Fitting a nanobody to an Lrp/AsnC family regulator

A methionine sits on a helix of the target, an Lrp/AsnC family transcriptional regulator from Aquamicrobium sp., with a histidine one turn away and a serine-rich strand further along the chain. Here a nanobody is modelled against that surface and mutated, and each variant is compared with its parent, the best design so far. All structures and effects on binding come from computation, with nothing measured at the bench.

Target sequence: QATALAQAVGASPASCWRRIKLLESRGVLGKTVRLVDPEKVNKGITVICQIKMKSHDHEARTKFEEFINNSTNAIECYSISGEWDYLIIFILENINEFHDFLMNNILQHKSVYNSSSHFALKRVKYSTSIPV

Starting nanobody: QVQLVESGGGLVQAGGSLRLSCGASGTTSPLYSMGWYRQASGKQRELVASITIDGRTNYADSVKGRFTISRDNAKNTVYLQMNSLKPEDTAVYYCKAVERTGSTMNGYWGQGTQVTVSS

Here is the predicted structure of the unmutated complex.
């Protein structure tokens, strides 16, 4: 809350609120979100999935990226260098759910050649803070 | 390295039947799942049917009631019995297998077999 922040930095709550709103208006601060423990909402597996595309043309990549952006179980997707074209982080309930999504959606996508996936065994570190 | 070889494709009259087979080599363990995709000329590839190692099946709506997928885990072989065939079933049918090795899941494709259904 602004009151606790104001006390920590020696400023009024109103001053802190104004400064926060200024940073938000300038695009420095994004929206506030709450973190969810995946296990407490029955999302018990994390899958690290790499995708190889059939082609590297712009239209194919745009359509695939739109598909991933619309996929609710995909929480991160990076275009990467090297042998694979994309790395995607999925959070799902179980291995069968991932397998079904892989077969029905990912591998059926016309731009996708193949995939290689790893199930995460342990989340060793997770942080949303940016070291600046 | 898993390799898949399809067989059983061919030409058949509408209303007829075909049975596709796909054998996997390059592994001694049963594959996590196996299945069939098809691609008709000028169309996108679609999943036809899949079956997991424990027998759970999934079918495209367009083939439910007409096609039956089965597997022989000892031979790492998947079969697709195709009954009441229609001209719109004409396509190249590709075998797909998913291998699970510990915490890794990898896919493999066969070369494809042509199925042509004449009216």
């Amino acid at each position: 809350q602004a009151t606790a922040l104001a006390q920590a930095v020696g400023a009024s709550p109103a001053s802190c609120w104004r400064r926060i709103k200024l940073l938000e208006s300038r695009g420095v601060l994004g929206k506030t979100v709450r973190l969810v423990d995946p296990e407490k909402v029955n999302k018990g597996i994390t899958v690290i999935c790499q995708i190889k595309m059939k082609s590297h043309d712009h239209e194919a990549r745009t359509k695939f990226e739109e598909f991933i952006n619309n996929s609710t179980n995909a929480i991160e997707c990076y275009s990467i260098s090297g042998e694979w074209d994309y790395l995607i982080i999925f959070i799902l309930e179980n291995i069968n759910e991932f397998h079904d999504f892989l077969m029905n959606n990912i591998l059926q996508h016309k731009s996708v050649y193949n995939s290689s996936s790893h199930f995460a065994l342990k989340r060793v570190k997770y942080s949303t803070s940016i070291p600046v | 390295q898993v390799q898949l070889v399809e067989s059983g494709g061919g030409l058949v009259q509408a209303g007829g039947s075909l049975r596709l087979s796909c054998g996997a080599s390059g592994t001694t363990s049963p594959l996590y799942s196996m299945g069939w995709y098809r691609q008709a000329s000028g169309k996108q590839r679609e999943l036809v049917a899949s079956i997991t190692i424990d027998g759970r099946t999934n079918y495209a709506d367009s083939v439910k009631g007409r096609f039956t997928i089965s597997r022989d885990n000892a031979k790492n072989t998947v079969y697709l019995q195709m009954n009441s065939l229609k001209p719109e079933d004409t396509a190249v049918y590709y075998c797909k297998a998913v291998e699970r090795t510990g915490s890794t899941m990898n896919g493999y494709w066969g070369q494809g077999t042509q199925v042509t259904v004449s009216s």

Residues are numbered sequentially along each chain, without an antibody numbering scheme.

The first mutation, p.Arg56Leu in CDR2, scores far below the parent. The arginine lies against target Asn96 and forms a salt bridge with target Asp100. Leucine cannot pair with that charge, but the variant has no reliable modelled placement, so the cause of the drop is uncertain.

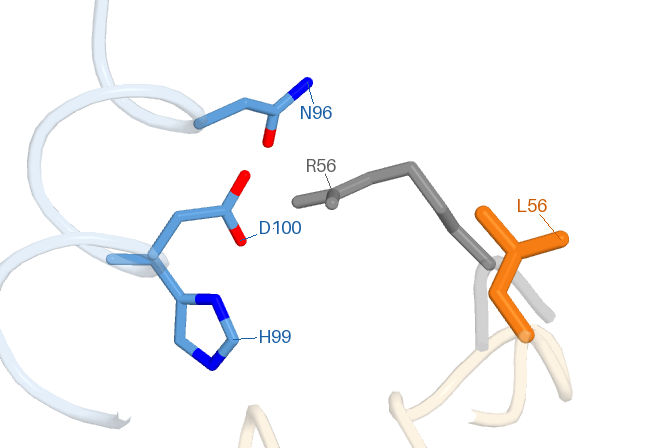
Binder p.Arg56Leu, with the old side chain in gray, the new one in orange, and target Asn96, His99 and Asp100 in blue. Throughout, dashed lines are the polar contacts of just the one model drawn; the description keeps to bonds found in a majority of the models.

Combining p.Tyr32Asn in CDR1 with p.Arg56Leu also scores far below the parent. The tyrosine rests on target Ile95 and His99 and hydrogen-bonds to target Asn96. Again the complex cannot be modelled with confidence, and the tyrosine's own contribution stays unknown.

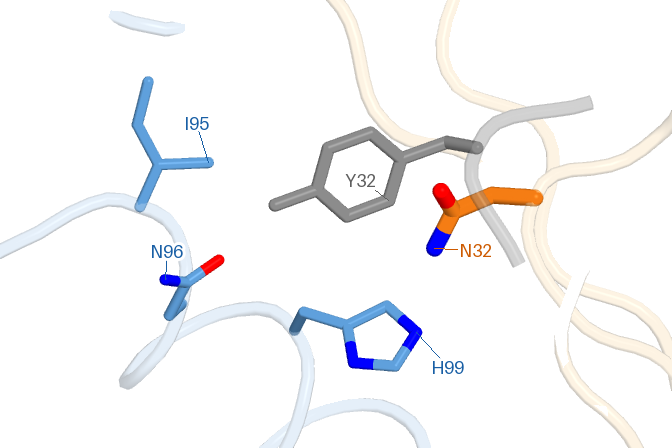
Binder p.Tyr32Asn beside target Ile95, Asn96 and His99.

At the base of CDR3, p.Lys96Leu is predicted to stabilize the complex and is carried forward. Leucine gives up the lysine's hydrogen bond to target Asn114 but keeps its contacts with target Met103 and Leu107. An uncharged side chain probably suits these greasy neighbours, since burying a charge is costly.

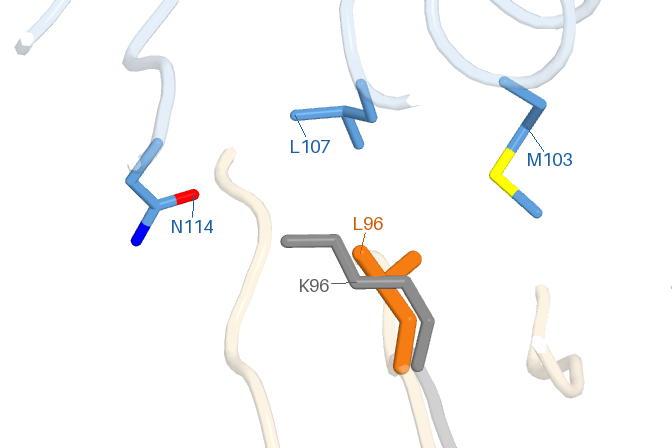
Binder p.Lys96Leu with target Met103, Leu107 and Asn114.

Together, p.Ser50Ile in CDR2 and p.Arg100His in CDR3 score below the parent. Isoleucine reaches target Met103, which serine only grazes, while histidine meets target Phe119 instead of the arginine's partner, target Ile95. Elsewhere, binder Asn58 loses its hydrogen bond to target Asn104. Neither mutation can be blamed alone.

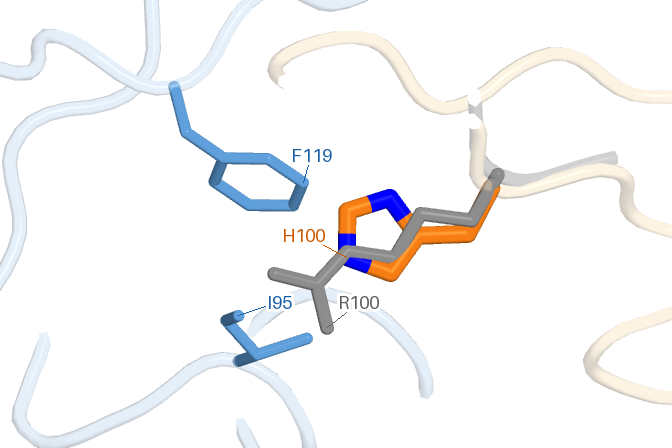
Binder p.Arg100His with target Ile95 and Phe119.

The CDR3 mutation p.Met105Asn is predicted to destabilize the complex. Methionine nestles among target Phe98, His99, Leu102 and Phe119. Asparagine keeps the backbone pairing with target Ser117 and adds another hydrogen bond to it, but touches only Phe119 of those four. The polar bond apparently does not repay the lost packing.

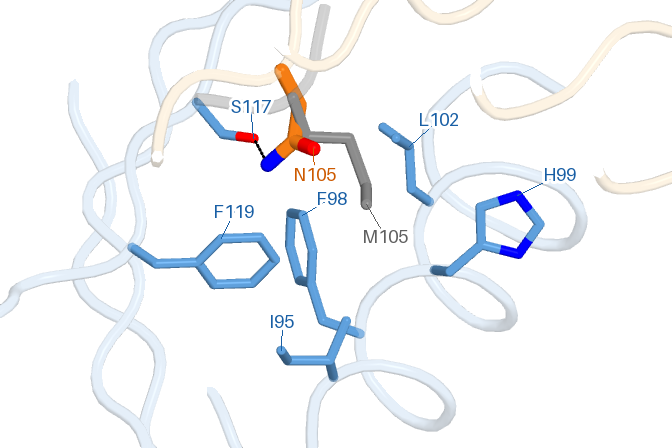
Binder p.Met105Asn among target Phe98, His99, Leu102, Ser117 and Phe119.

With p.Ser33Ala in CDR1, the design scores far below the parent. Both side chains touch target His99, but only serine hydrogen-bonds to it. Because the mutation removes just a hydroxyl, that bond looks important.

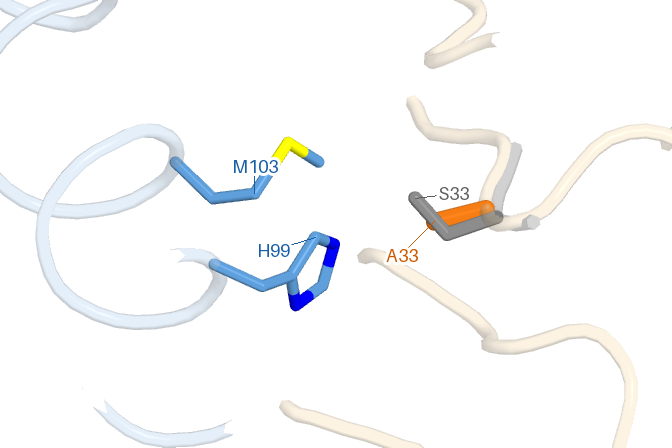
Binder p.Ser33Ala near target His99 and Met103.

Next, p.Ser50Trp scores above the parent and joins Leu96 in the design. Where serine hardly reaches the helix, tryptophan spreads across target His99, Asp100 and Met103 and hydrogen-bonds to target Asn104. Its broad ring and NH donor seem well matched to this partly greasy, partly polar surface.

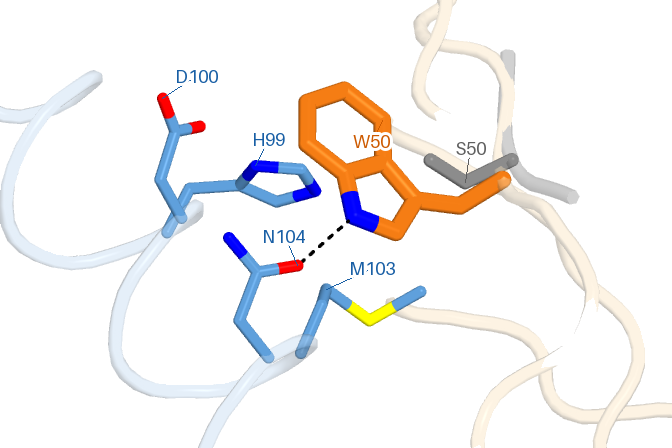
Binder p.Ser50Trp with target His99, Asp100, Met103 and Asn104.

Pairing p.Trp50Ser with p.Val98Ala in CDR3 is predicted to destabilize the complex greatly. The restored serine makes no lasting contact, and alanine, like the valine before it, only brushes the target helix. Losing the tryptophan's contacts probably explains part of the drop, though the alanine's share is not isolated.

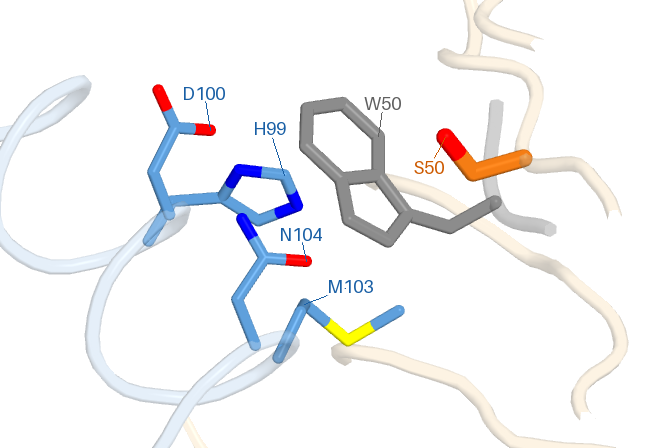
Binder p.Trp50Ser with target His99, Asp100, Met103 and Asn104.

The p.Ser33Leu variant scores far below the parent. Leucine touches target His99 and Met103 but cannot make the serine's hydrogen bond to the histidine. Binder Trp50 also loses contact with that histidine, and binder Tyr32 and Asn58 each lose a hydrogen bond. Added bulk appears to be no substitute for the hydroxyl.

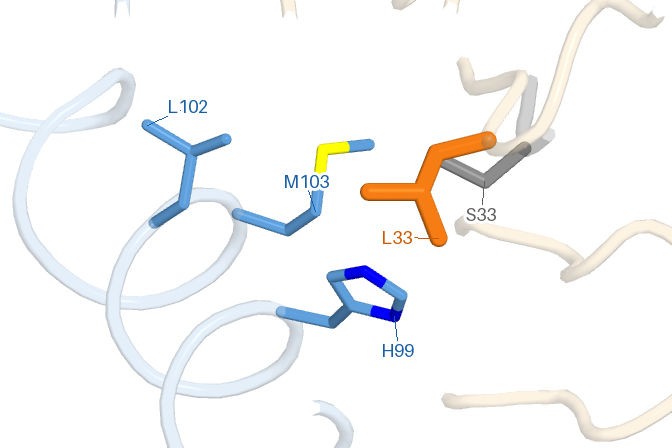
Binder p.Ser33Leu near target His99, Leu102 and Met103.

Two CDR3 mutations, p.Val98Trp and p.Ser103Leu, jointly score below the parent. Tryptophan replaces the valine's faint contacts with packing against target Leu102, Met103, Leu107 and Ser115. Leucine keeps the serine's backbone bond to target Phe119 and reaches target Leu121. However, binder Tyr37, Met105 and Asn106 each lose a contact, which may reflect crowding.

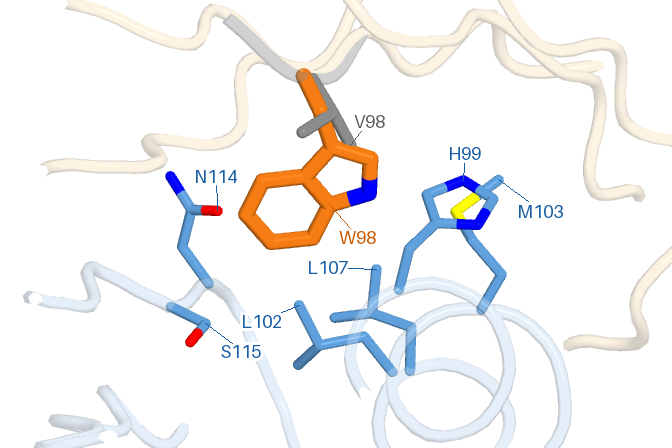
Binder p.Val98Trp among target Leu102, Met103, Leu107 and Ser115.

Introducing p.Arg100Gln leaves the score about level, and the parent stays. In this parent the arginine only skims target Ile95 and Phe119, and glutamine does the same. The positive charge seems to contribute little.

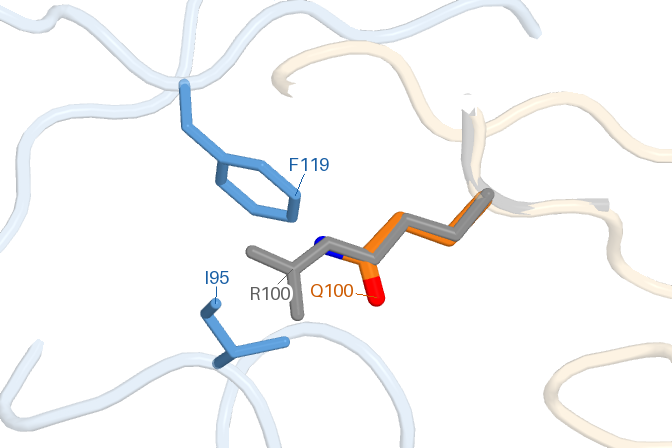
Binder p.Arg100Gln with target Ile95 and Phe119.

A variant carrying p.Gly35Asp in CDR1 and p.Thr104Ala in CDR3 scores far below the parent. The glycine has no consistent target contact, while the threonine leans on target His118. No dependable arrangement of the complex emerges, so contacts cannot show whether the added charge, the trimmed threonine or both are responsible.

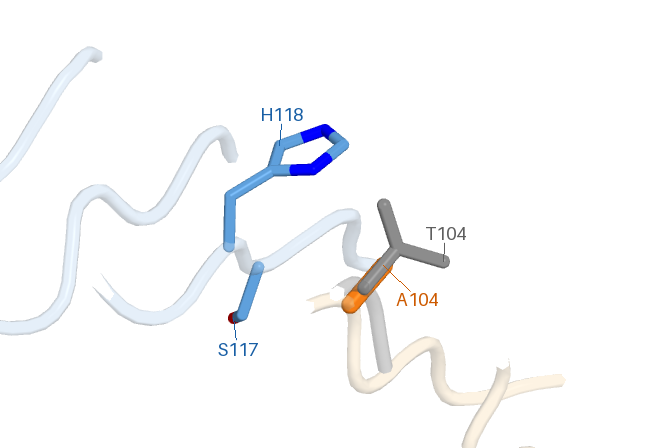
Binder p.Thr104Ala beside target Ser117 and His118.

On its own, p.Ser103Leu scores about the same as the parent and is not kept. The backbone bond to target Phe119 survives, and the added contact with target Leu121 brings no clear benefit. This points to the tryptophan as the likely problem when the same mutation is paired with p.Val98Trp.

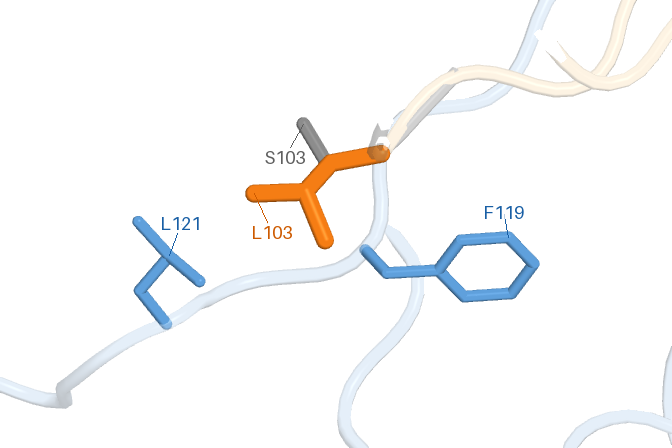
Binder p.Ser103Leu with target Phe119 and Leu121.

The pair p.Val98Leu and p.Arg100Leu is predicted to stabilize the complex, and both enter the parent. Glancing contacts become real packing: binder Leu98 sits against target Leu102 and Met103, and binder Leu100 against target Phe119. Medium-sized hydrophobic side chains plausibly fill these nonpolar gaps, though the credit cannot be divided between them.

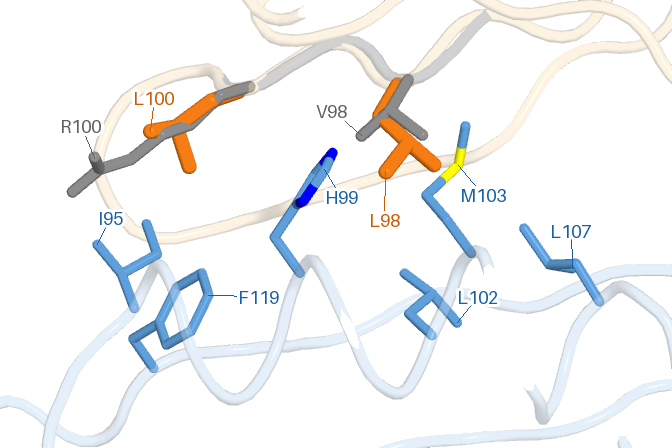
Binder p.Val98Leu and p.Arg100Leu with target Ile95, Leu102, Met103 and Phe119.

Making p.Asn58Phe in CDR2 alongside p.Gly107Asn in CDR3 leaves predicted stability about unchanged, and neither is retained. Phenylalanine loses the hydrogen bond to target Asn104. The glycine bonds to target Asn114 and Ser115 through its backbone, while its replacement bonds to both and also rests against target Leu107 and Asn114. The two effects may cancel, or both may be small.

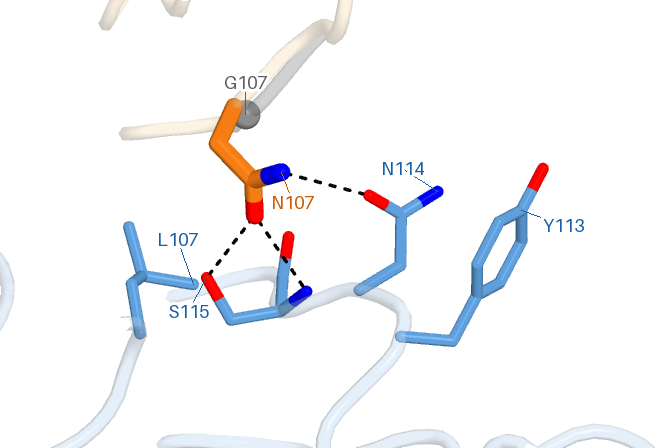
Binder p.Gly107Asn near target Leu107, Tyr113, Asn114 and Ser115.

With p.Asn58Leu and p.Ser103Leu, the variant scores roughly level with the parent, which stays. Binder position 58 again loses its bond to target Asn104, suggesting that this bond is dispensable. At binder position 103, leucine merely repeats the contacts that serine now makes with target Phe119 and Leu121.

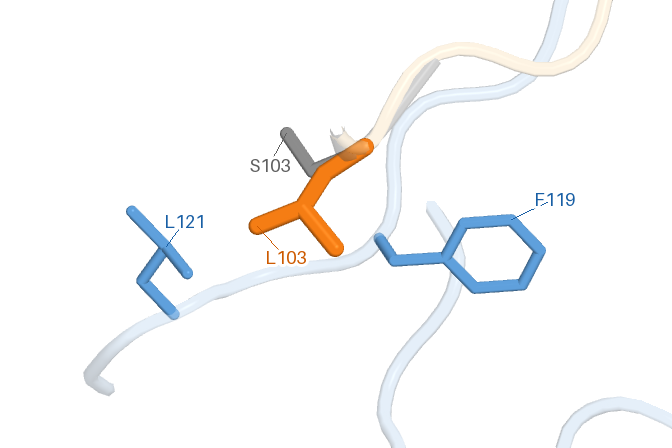
Binder p.Ser103Leu beside target Phe119 and Leu121.

The p.Arg56Ile variant scores on a par with the parent and is not adopted. Isoleucine gives up both the contact with target Asn96 and the salt bridge to target Asp100, so that bridge is not essential in this parent. Binder Trp50 may now compensate, but the contacts do not settle why p.Arg56Leu fares so differently in the starting design.

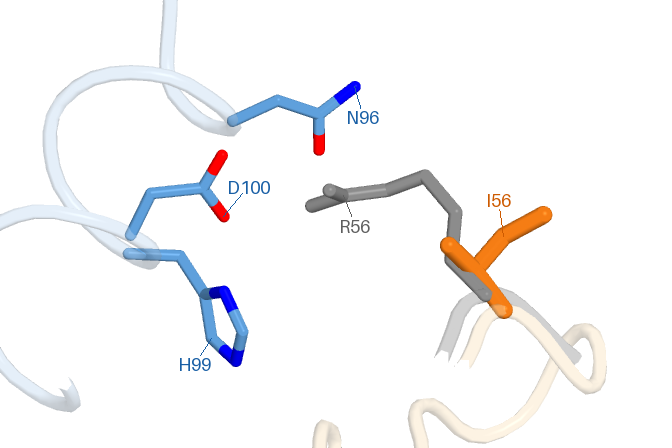
Binder p.Arg56Ile with target Asn96, His99 and Asp100.

The best design overall carries p.Ser50Trp, p.Lys96Leu, p.Val98Leu and p.Arg100Leu. It scores far above the starting nanobody, and its interface is predicted with confidence.

Final nanobody: QVQLVESGGGLVQAGGSLRLSCGASGTTSPLYSMGWYRQASGKQRELVAWITIDGRTNYADSVKGRFTISRDNAKNTVYLQMNSLKPEDTAVYYCLALELTGSTMNGYWGQGTQVTVSS

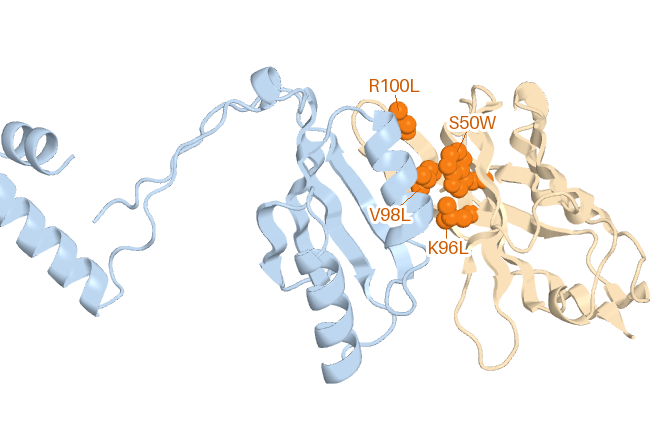
The whole final complex, with the target in pale blue, the binder in pale orange and the side chains that differ from the start as orange spheres.

Against this target, the predictions favor hydrophobic cover for the patch formed by its Leu102, Met103 and Leu107. On the binder, that means leucine at 96, tryptophan at 50 to span the helix, and leucines at 98 and 100 as a pair, the second reaching target Phe119. They also favor keeping binder Met105 against the target's phenylalanines and the small hydroxyl of binder Ser33 bonded to target His99. Along the target strand, CDR3 makes backbone hydrogen bonds, and binder position 103 accepts either serine or leucine.

The changes to avoid, by these predictions, are a nonpolar residue at binder position 33, a short polar one at 105 and probably a ring as large as tryptophan at 98. Binder position 58 appears tolerant, while replacing binder Arg56 can be harmless or very costly. More contact is not always better: the favored side chains fill nonpolar gaps while leaving the bond to target His99 intact.